Reshaping a minibinder against coiled-coil domain-containing protein 167

The target is coiled-coil domain-containing protein 167, isoform X3, from Neognathae, or possibly one domain of it: MGRRREGLSVAREIDGLEEKLAHCRQSLEEVDLKLRGEKLSPEGRKSLERERNLLMTKADSYGMLLACLQAPVDQCVNSLTAL

The starting design is a 68-residue minibinder: MARRRRRLRRRFRRILIADLREFRKKVREIRKELKDLDDDEREEALLEMKEMMVEIIKKIIAFFEEED

Backbone model:
């Protein structure tokens, strides 16, 4: 019958991470629209492509962290090392 | 790529590797002992492992937020 401070912390982290992932995916969609829908200077295109790559990496990382929060602890060790 | 950001990534990676090594060691120790633990001890050991994992994840998230 111990206190479960971590239970509350895990739920808070899951909620926050889901929000960050959703925001990241929305930003990615906006960048994709700009890359498809407008004429761009070469410099502008490279800037958007770099932002897109950063957002994709961030989304992949947030997704893996979310999976780790919900998975058995020992399965997460290798996944976190891959980061 | 900015030199400041590259330096921060290397420092972050070193901290992360150390934390993950400690986490892996703790997981291994607990797995060896699980059959010898009673229900209360087992629950506490699993909670400790979860707390370590949450702290590592919080550090990773904080690092990503600082890059923005």
């Amino acid at each position: 019958m111990g206190r479960r401070r971590e239970g509350l912390s895990v739920a808070r982290e899951i909620d926050g991470l889901e929000e960050k992932l959703a925001h990241c995916r929305q930003s990615l969609e906006e960048v994709d629209l700009k890359l498809r829908g407008e004429k761009l200077s070469p410099e502008g295109r490279k800037s958007l492509e770099r932002e897109r790559n950063l957002l994709m990496t961030k989304a992949d990382s947030y997704g893996m962290l979310l999976a780790c929060l919900q998975a058995p602890v020992d399965q997460c060790v290798n996944s976190l090392t891959a980061l | 790529m900015a030199r400041r950001r590259r330096r921060l990534r290397r420092r972050f990676r070193r901290i992360l590797i150390a934390d993950l090594r400690e986490f892996r060691k703790k997981v291994r120790e607990i797995r060896k002992e699980l059959k010898d633990l009673d229900d209360d001890e087992r629950e506490e050991a699993l909670l400790e492992m979860k707390e370590m994992m949450v702290e590592i994840i919080k550090k990773i998230i904080a690092f990503f937020e600082e890059e923005d």

The site is mostly helical. The target offers hydrophobic side chains such as Leu17, Leu65, Val73, Val77 and Leu80, with charged Glu13, Lys20, Lys58 and Asp74 around them. Two binder helices lie against it, and every substitution below is in the binder. All structures and binding effects here are computed estimates that would need confirming by experiment.

The first candidate puts isoleucine in place of Leu47, which rests on the target's Glu6, and valine in place of Phe64, which lies against the target's Ser61 and Tyr62. The predicted outcome is a gain in binding, and both are kept. Ile47 makes no lasting contact, while Val64 keeps the old partners and adds the target's Lys58. A compact side chain may fit better there, though either change could be responsible.

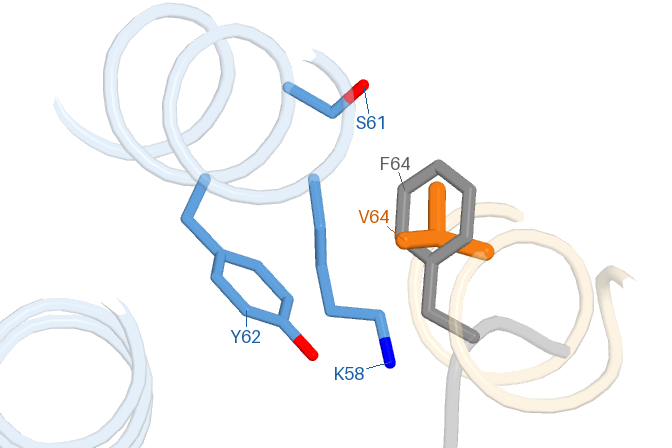
Valine in place of Phe64 near the target's Lys58, Ser61 and Tyr62, with the old side chain gray, the new one orange and the target blue. These views use one predicted model apiece and draw its polar contacts as dashes; the description keeps to bonds found in a majority of the models.

Next, lysine replaces Arg24, which touches the target's Val77, and valine replaces Ile56, which only grazes the target's Leu80. Where these substitutions are made, modelled affinity is about preserved, and neither is adopted. Lys24 moves to the target's Thr81, and Val56 stays marginal. Both retain the old chemistry, which may be why little changes.

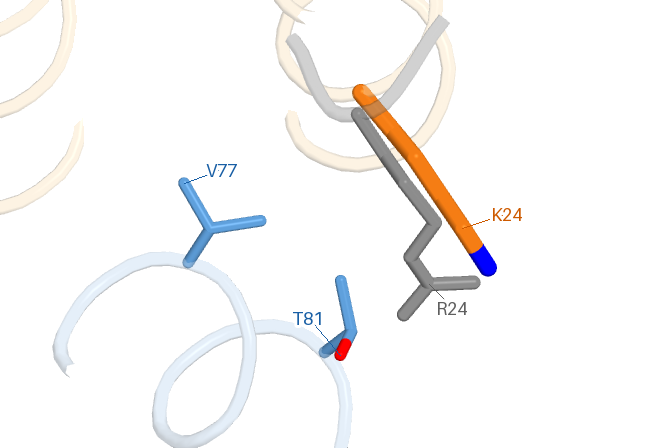
Lysine in place of Arg24, with the target's Val77 and Thr81.

Another candidate has tyrosine in place of Ile47, which has no regular partner. By the model's reckoning, it binds about as well as the best design so far, so isoleucine stays. Tyr47 reaches the target's Arg3, Glu6 and Gly7, with backbone hydrogen bonds to the latter two. These lie near the chain's end, where flexibility may make contacts worth little.

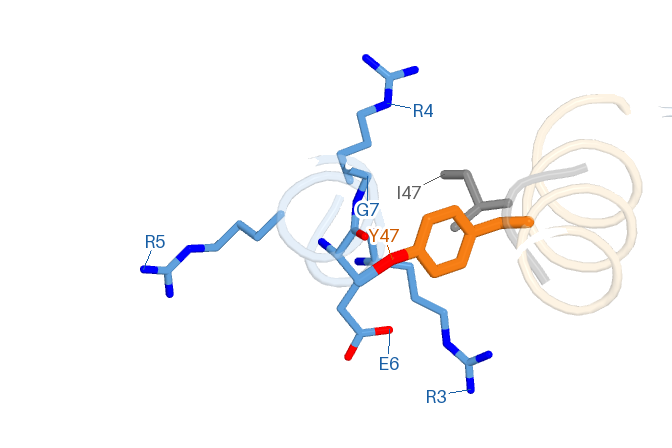
Tyrosine in place of Ile47, beside target residues Arg3 through Gly7.

Now arginine replaces Lys50, which hydrogen-bonds to the backbone of the target's Ala71. Against the target, this makes for an essentially unchanged binder in the prediction, and lysine remains. Arg50 gives up that bond and leans on the target's Val10, perhaps an even trade.

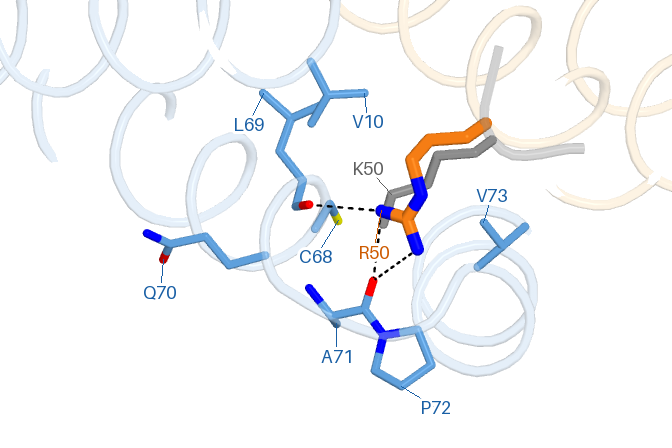
Arginine in place of Lys50, with the target's Val10 and Cys68 through Val73.

The following candidate has tyrosine in place of Ile61, which sits against the target's Leu17 and Lys20, and tryptophan in place of Val64, which meets the target's Lys58, Ser61 and Tyr62. The computed outcome is a large loss of binding, and the pair is dropped. The model cannot place this binder reliably. Large rings on the same helix face could plausibly crowd the interface.

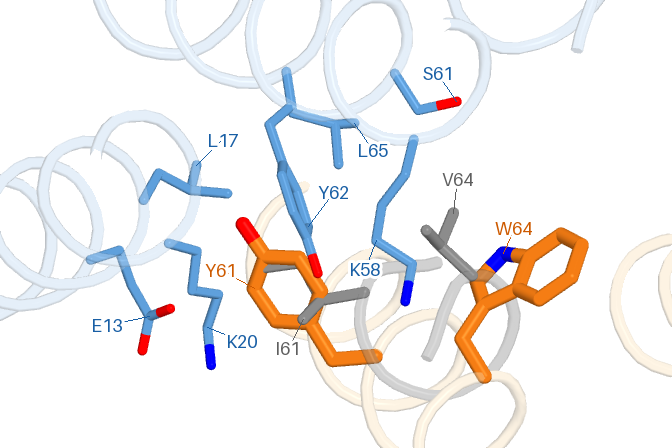
Tyrosine in place of Ile61 and tryptophan in place of Val64, laid onto the earlier pose near the target's Leu17, Lys20, Lys58 and Tyr62.

Then comes valine in place of Ile60, which touches the target's Leu65, with glutamine in place of Ile61, the partner of the target's Leu17 and Lys20. With both made, predicted affinity falls sharply, and the pair is discarded. Again there is no trustworthy pose. Both candidates altering Ile61 bring a polar group toward the target's Leu17, a possible cause, although neither changes that position alone.

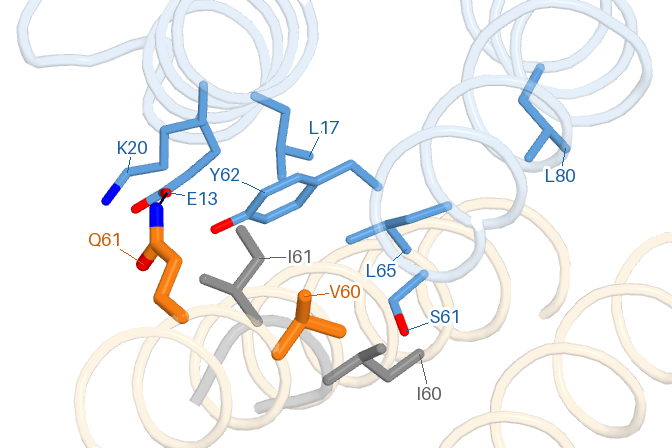
Valine in place of Ile60 and glutamine in place of Ile61, near the target's Leu17, Lys20 and Leu65.

Proline next replaces Leu20, which lies on the target's Leu80, while tryptophan replaces Asp68, a loop residue just brushing the target's Leu54. By the model's reckoning, this is a weaker binder than the best design so far, and it is set aside. Its placement is uncertain. Proline lacks the backbone NH that a helix uses and may distort the first helix, but tryptophan could also contribute.

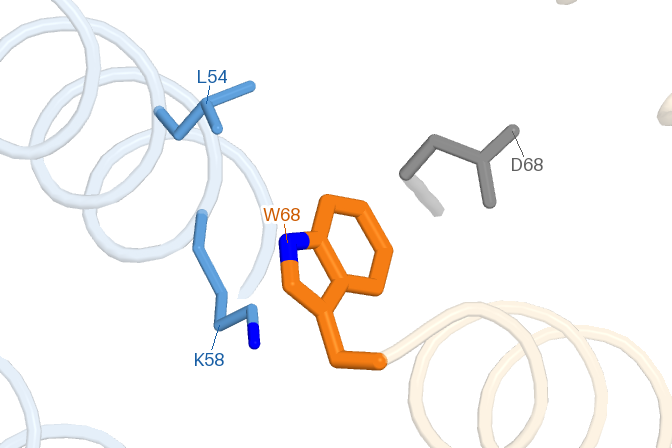
Tryptophan in place of Asp68, laid onto the earlier pose beside the target's Leu54 and Lys58.

Another candidate puts methionine in place of Leu20, opposite the target's Leu80. This makes for much the same predicted binding, and leucine stays. Met20 keeps that contact, suggesting that another helix-friendly hydrophobic residue can do the job.

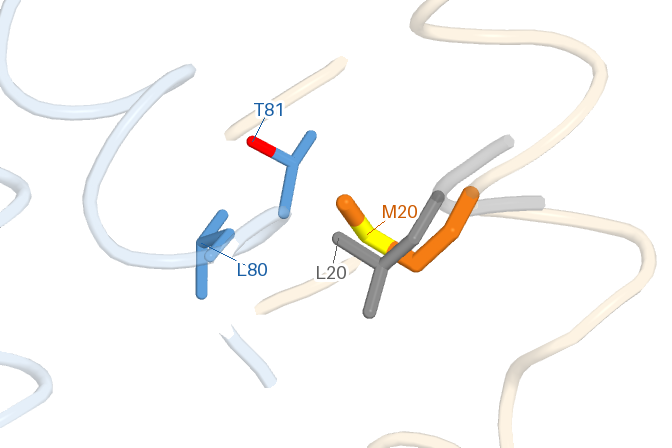
Methionine in place of Leu20, with the target's Leu80 and Thr81.

Now glutamate replaces Leu46, which has no consistent contact with the target. The outcome is a predicted gain in binding, and Glu46 is carried forward. It nestles against the target's Pro72 and Val73 and hydrogen-bonds to the Val73 backbone. Backbone NH groups near the start of a helix often welcome a carboxylate, which may help here. The binder's Arg13 and Arg24 also gain hydrogen bonds, to the target's Leu83 backbone and Asn78 respectively.

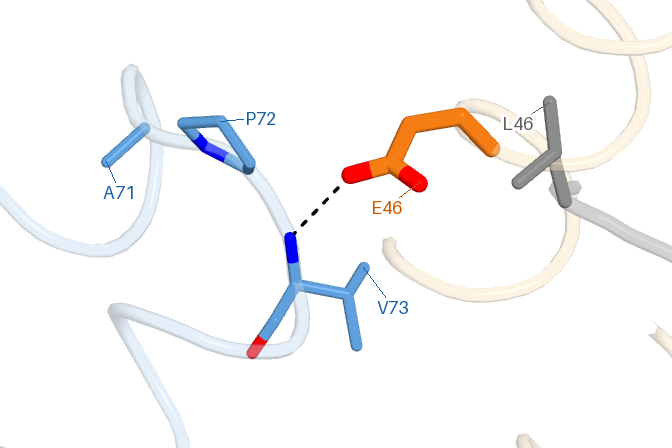
Glutamate in place of Leu46, beside the target's Ala71, Pro72 and Val73.

Lysine in place of Arg24 returns on its own, with the arginine now touching the target's Val77 and bonding to its Asn78. Modelled affinity holds about steady, so arginine remains. Lys24 keeps only the Val77 contact, implying that the hydrogen bond adds little.

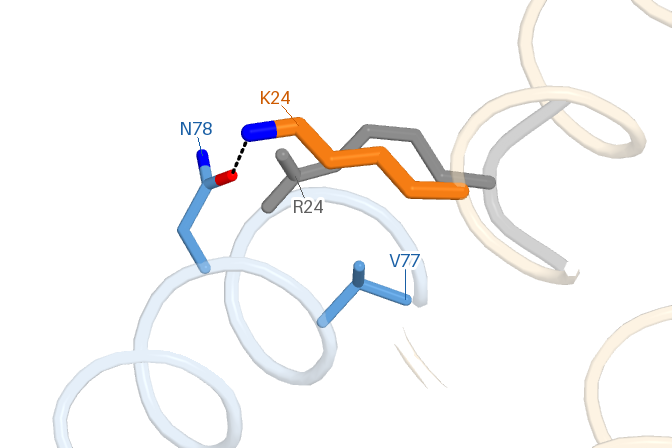
Lysine in place of Arg24, with the target's Val77 and Asn78.

The next candidate has tyrosine in place of Lys50, now bonded to the backbone of the target's Leu69 and Ala71, and histidine in place of Lys58, which rests on the target's Glu13. The model reckons it weaker than the best design so far, and neither is kept. Tyr50 meets the target's Val10 and Val73 without the backbone bonds, His58 hydrogen-bonds to Glu13, and the binder's Glu46 loses its bond. Giving up positive charge at either position could be the cost.

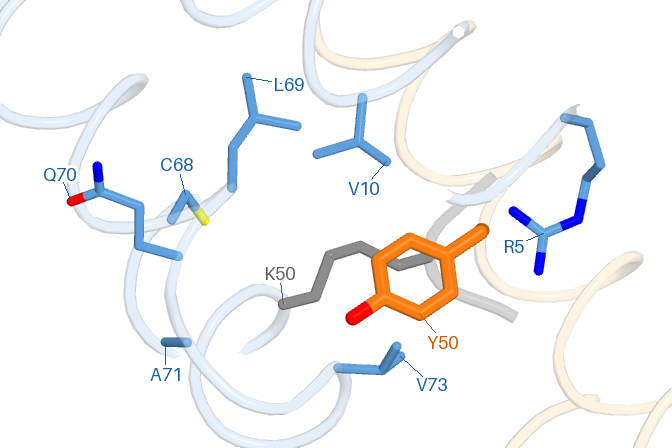
Tyrosine in place of Lys50, with the target's Val10, Leu69, Ala71 and Val73.

Leucine then replaces Ile60, which touches the target's Leu65 and Leu80. This makes for a worse predicted binder, and it is not adopted. Leu60 has the same partners, so its contacts do not explain the loss. Leucine branches farther from the backbone and may nudge the helix, which would fit the loss of the binder's Glu46 hydrogen bond.

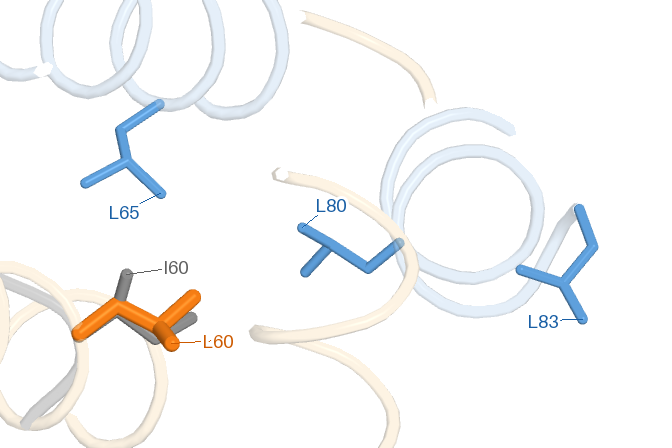
Leucine in place of Ile60, among the target's Leu65, Leu80 and Leu83.

Lysines now replace both Glu46, at the target's Pro72 and Val73, and Glu51, which touches the target's Glu6 and bonds to its Gly7 backbone. The computed outcome is a loss of binding, and both glutamates stay. Lys51 forms a salt bridge with Glu6, but Lys46 finds no stable partner and the binder shifts. Losing the carboxylate at 46 may outweigh the new charge pair.

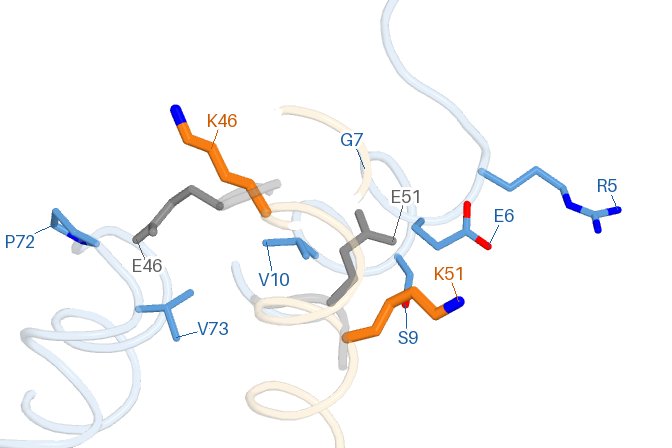
Lysines in place of Glu46 and Glu51, near the target's Glu6, Gly7, Pro72 and Val73.

Next, aspartate replaces Glu65, which forms a salt bridge with the target's Lys20 and a hydrogen bond with its Tyr62. Predicted affinity climbs, and Asp65 is kept. It retains both interactions and packs against Lys20, while its backbone and that of the binder's Glu67 bond to the target's Lys58. The shorter side chain may draw this end of the helix closer. The gain comes even though Glu46 loses its hydrogen bond.

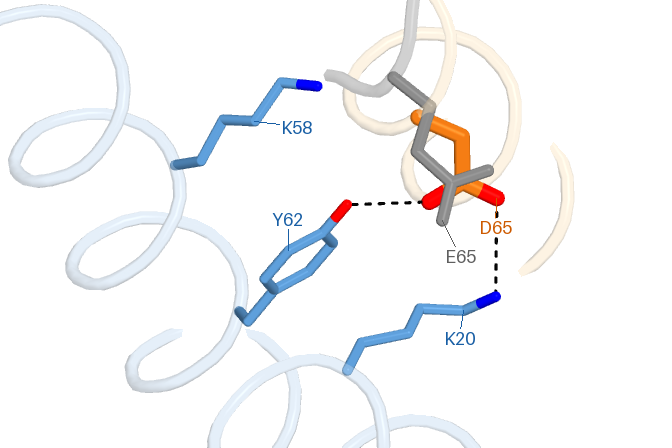
Aspartate in place of Glu65, with the target's Lys20, Lys58 and Tyr62.

Another candidate has threonine in place of Arg13, which bonds to the backbone of the target's Leu83, and aspartate in place of Glu51, which touches the target's Glu6. By the model's reckoning, it is weaker than the best design so far, and both are dropped. Thr13 loses touch, Asp51 sits near the like charge of Glu6, and the binder's Lys50 loses its backbone bonds. Any of these could matter.

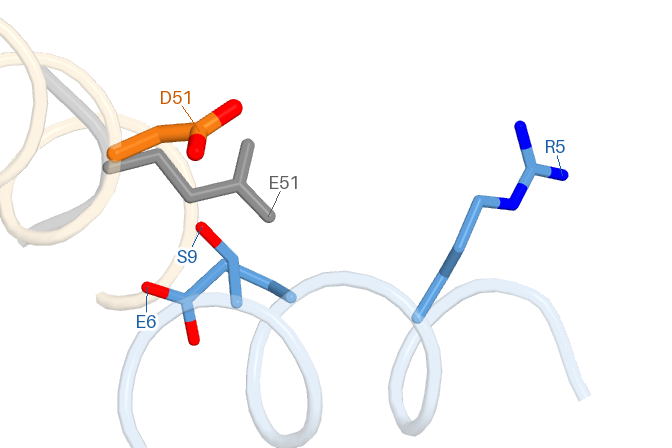
Aspartate in place of Glu51, near the target's Arg5, Glu6 and Ser9.

Two earlier substitutions now meet: arginine in place of Lys50, which bonds to the target's Leu69 and Ala71 backbone, and valine in place of Ile60, which touches the target's Leu65, Leu80 and Leu83. Together they make for a better predicted binder, and both are kept. Arg50 holds Ala71 and reaches the target's Val10, while Val60 touches only Leu65. The binder's Arg13 and Ile17 gain the target's Thr81, so the first helix may settle closer. Arginine alone was neutral in an earlier design, which hints at a role for valine without isolating it. The result also points to glutamine at 61 as the likelier trouble in valine's previous pairing.

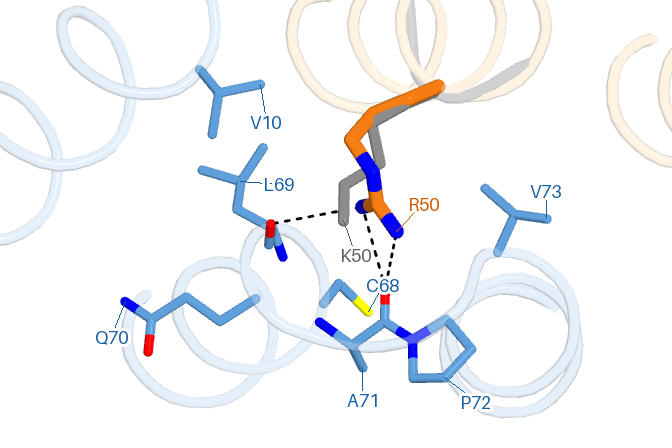
Arginine in place of Lys50, with the target's Val10, Leu69, Ala71 and Val73.

That design is the best overall, carrying Glu46, Ile47, Arg50, Val60, Val64 and Asp65. It is predicted to bind far better than the start, with a confidently modelled interface: MARRRRRLRRRFRRILIADLREFRKKVREIRKELKDLDDDEREEAEIEMREMMVEIIKKVIAFVDEED

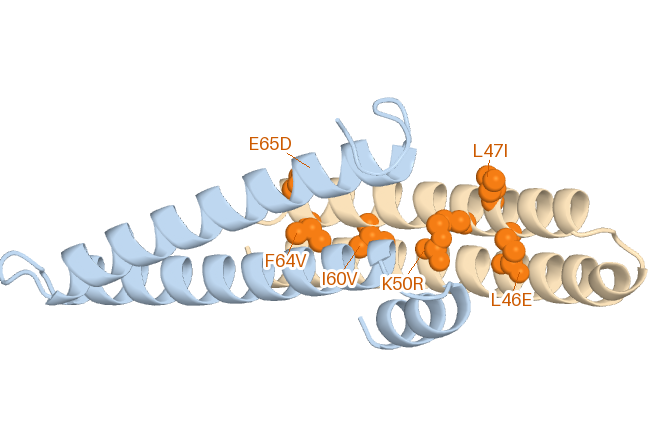
The final complex, with the target pale blue, the binder pale orange and the side chains that differ from the start as orange spheres.

For this target, the predictions favor a hydrophobic middle with compact side chains. The binder's Leu20, Phe23, Met53 and Ile57 cover the target from Cys68 to Thr81, though only position 20 was varied, and it accepts methionine. Val60, Ile61 and Val64 face the target's Leu65, Leu17 and Tyr62 respectively. Around them, the favored binder residues are aspartate at 65 for the target's Lys20 and Tyr62, arginine or lysine at 50 for its Ala71 backbone, and arginine at 13 for its C-terminal end. Glutamate at 46 is favored too, although its contacts do not persist in the final model.

The predictions argue against leucine at binder position 60 and, less cleanly because they came in pairs, against aromatic or polar residues at 61, tryptophan at 64, proline at 20 and lysine at 46. Extra contacts with the target's N-terminal end bring no evident predicted benefit.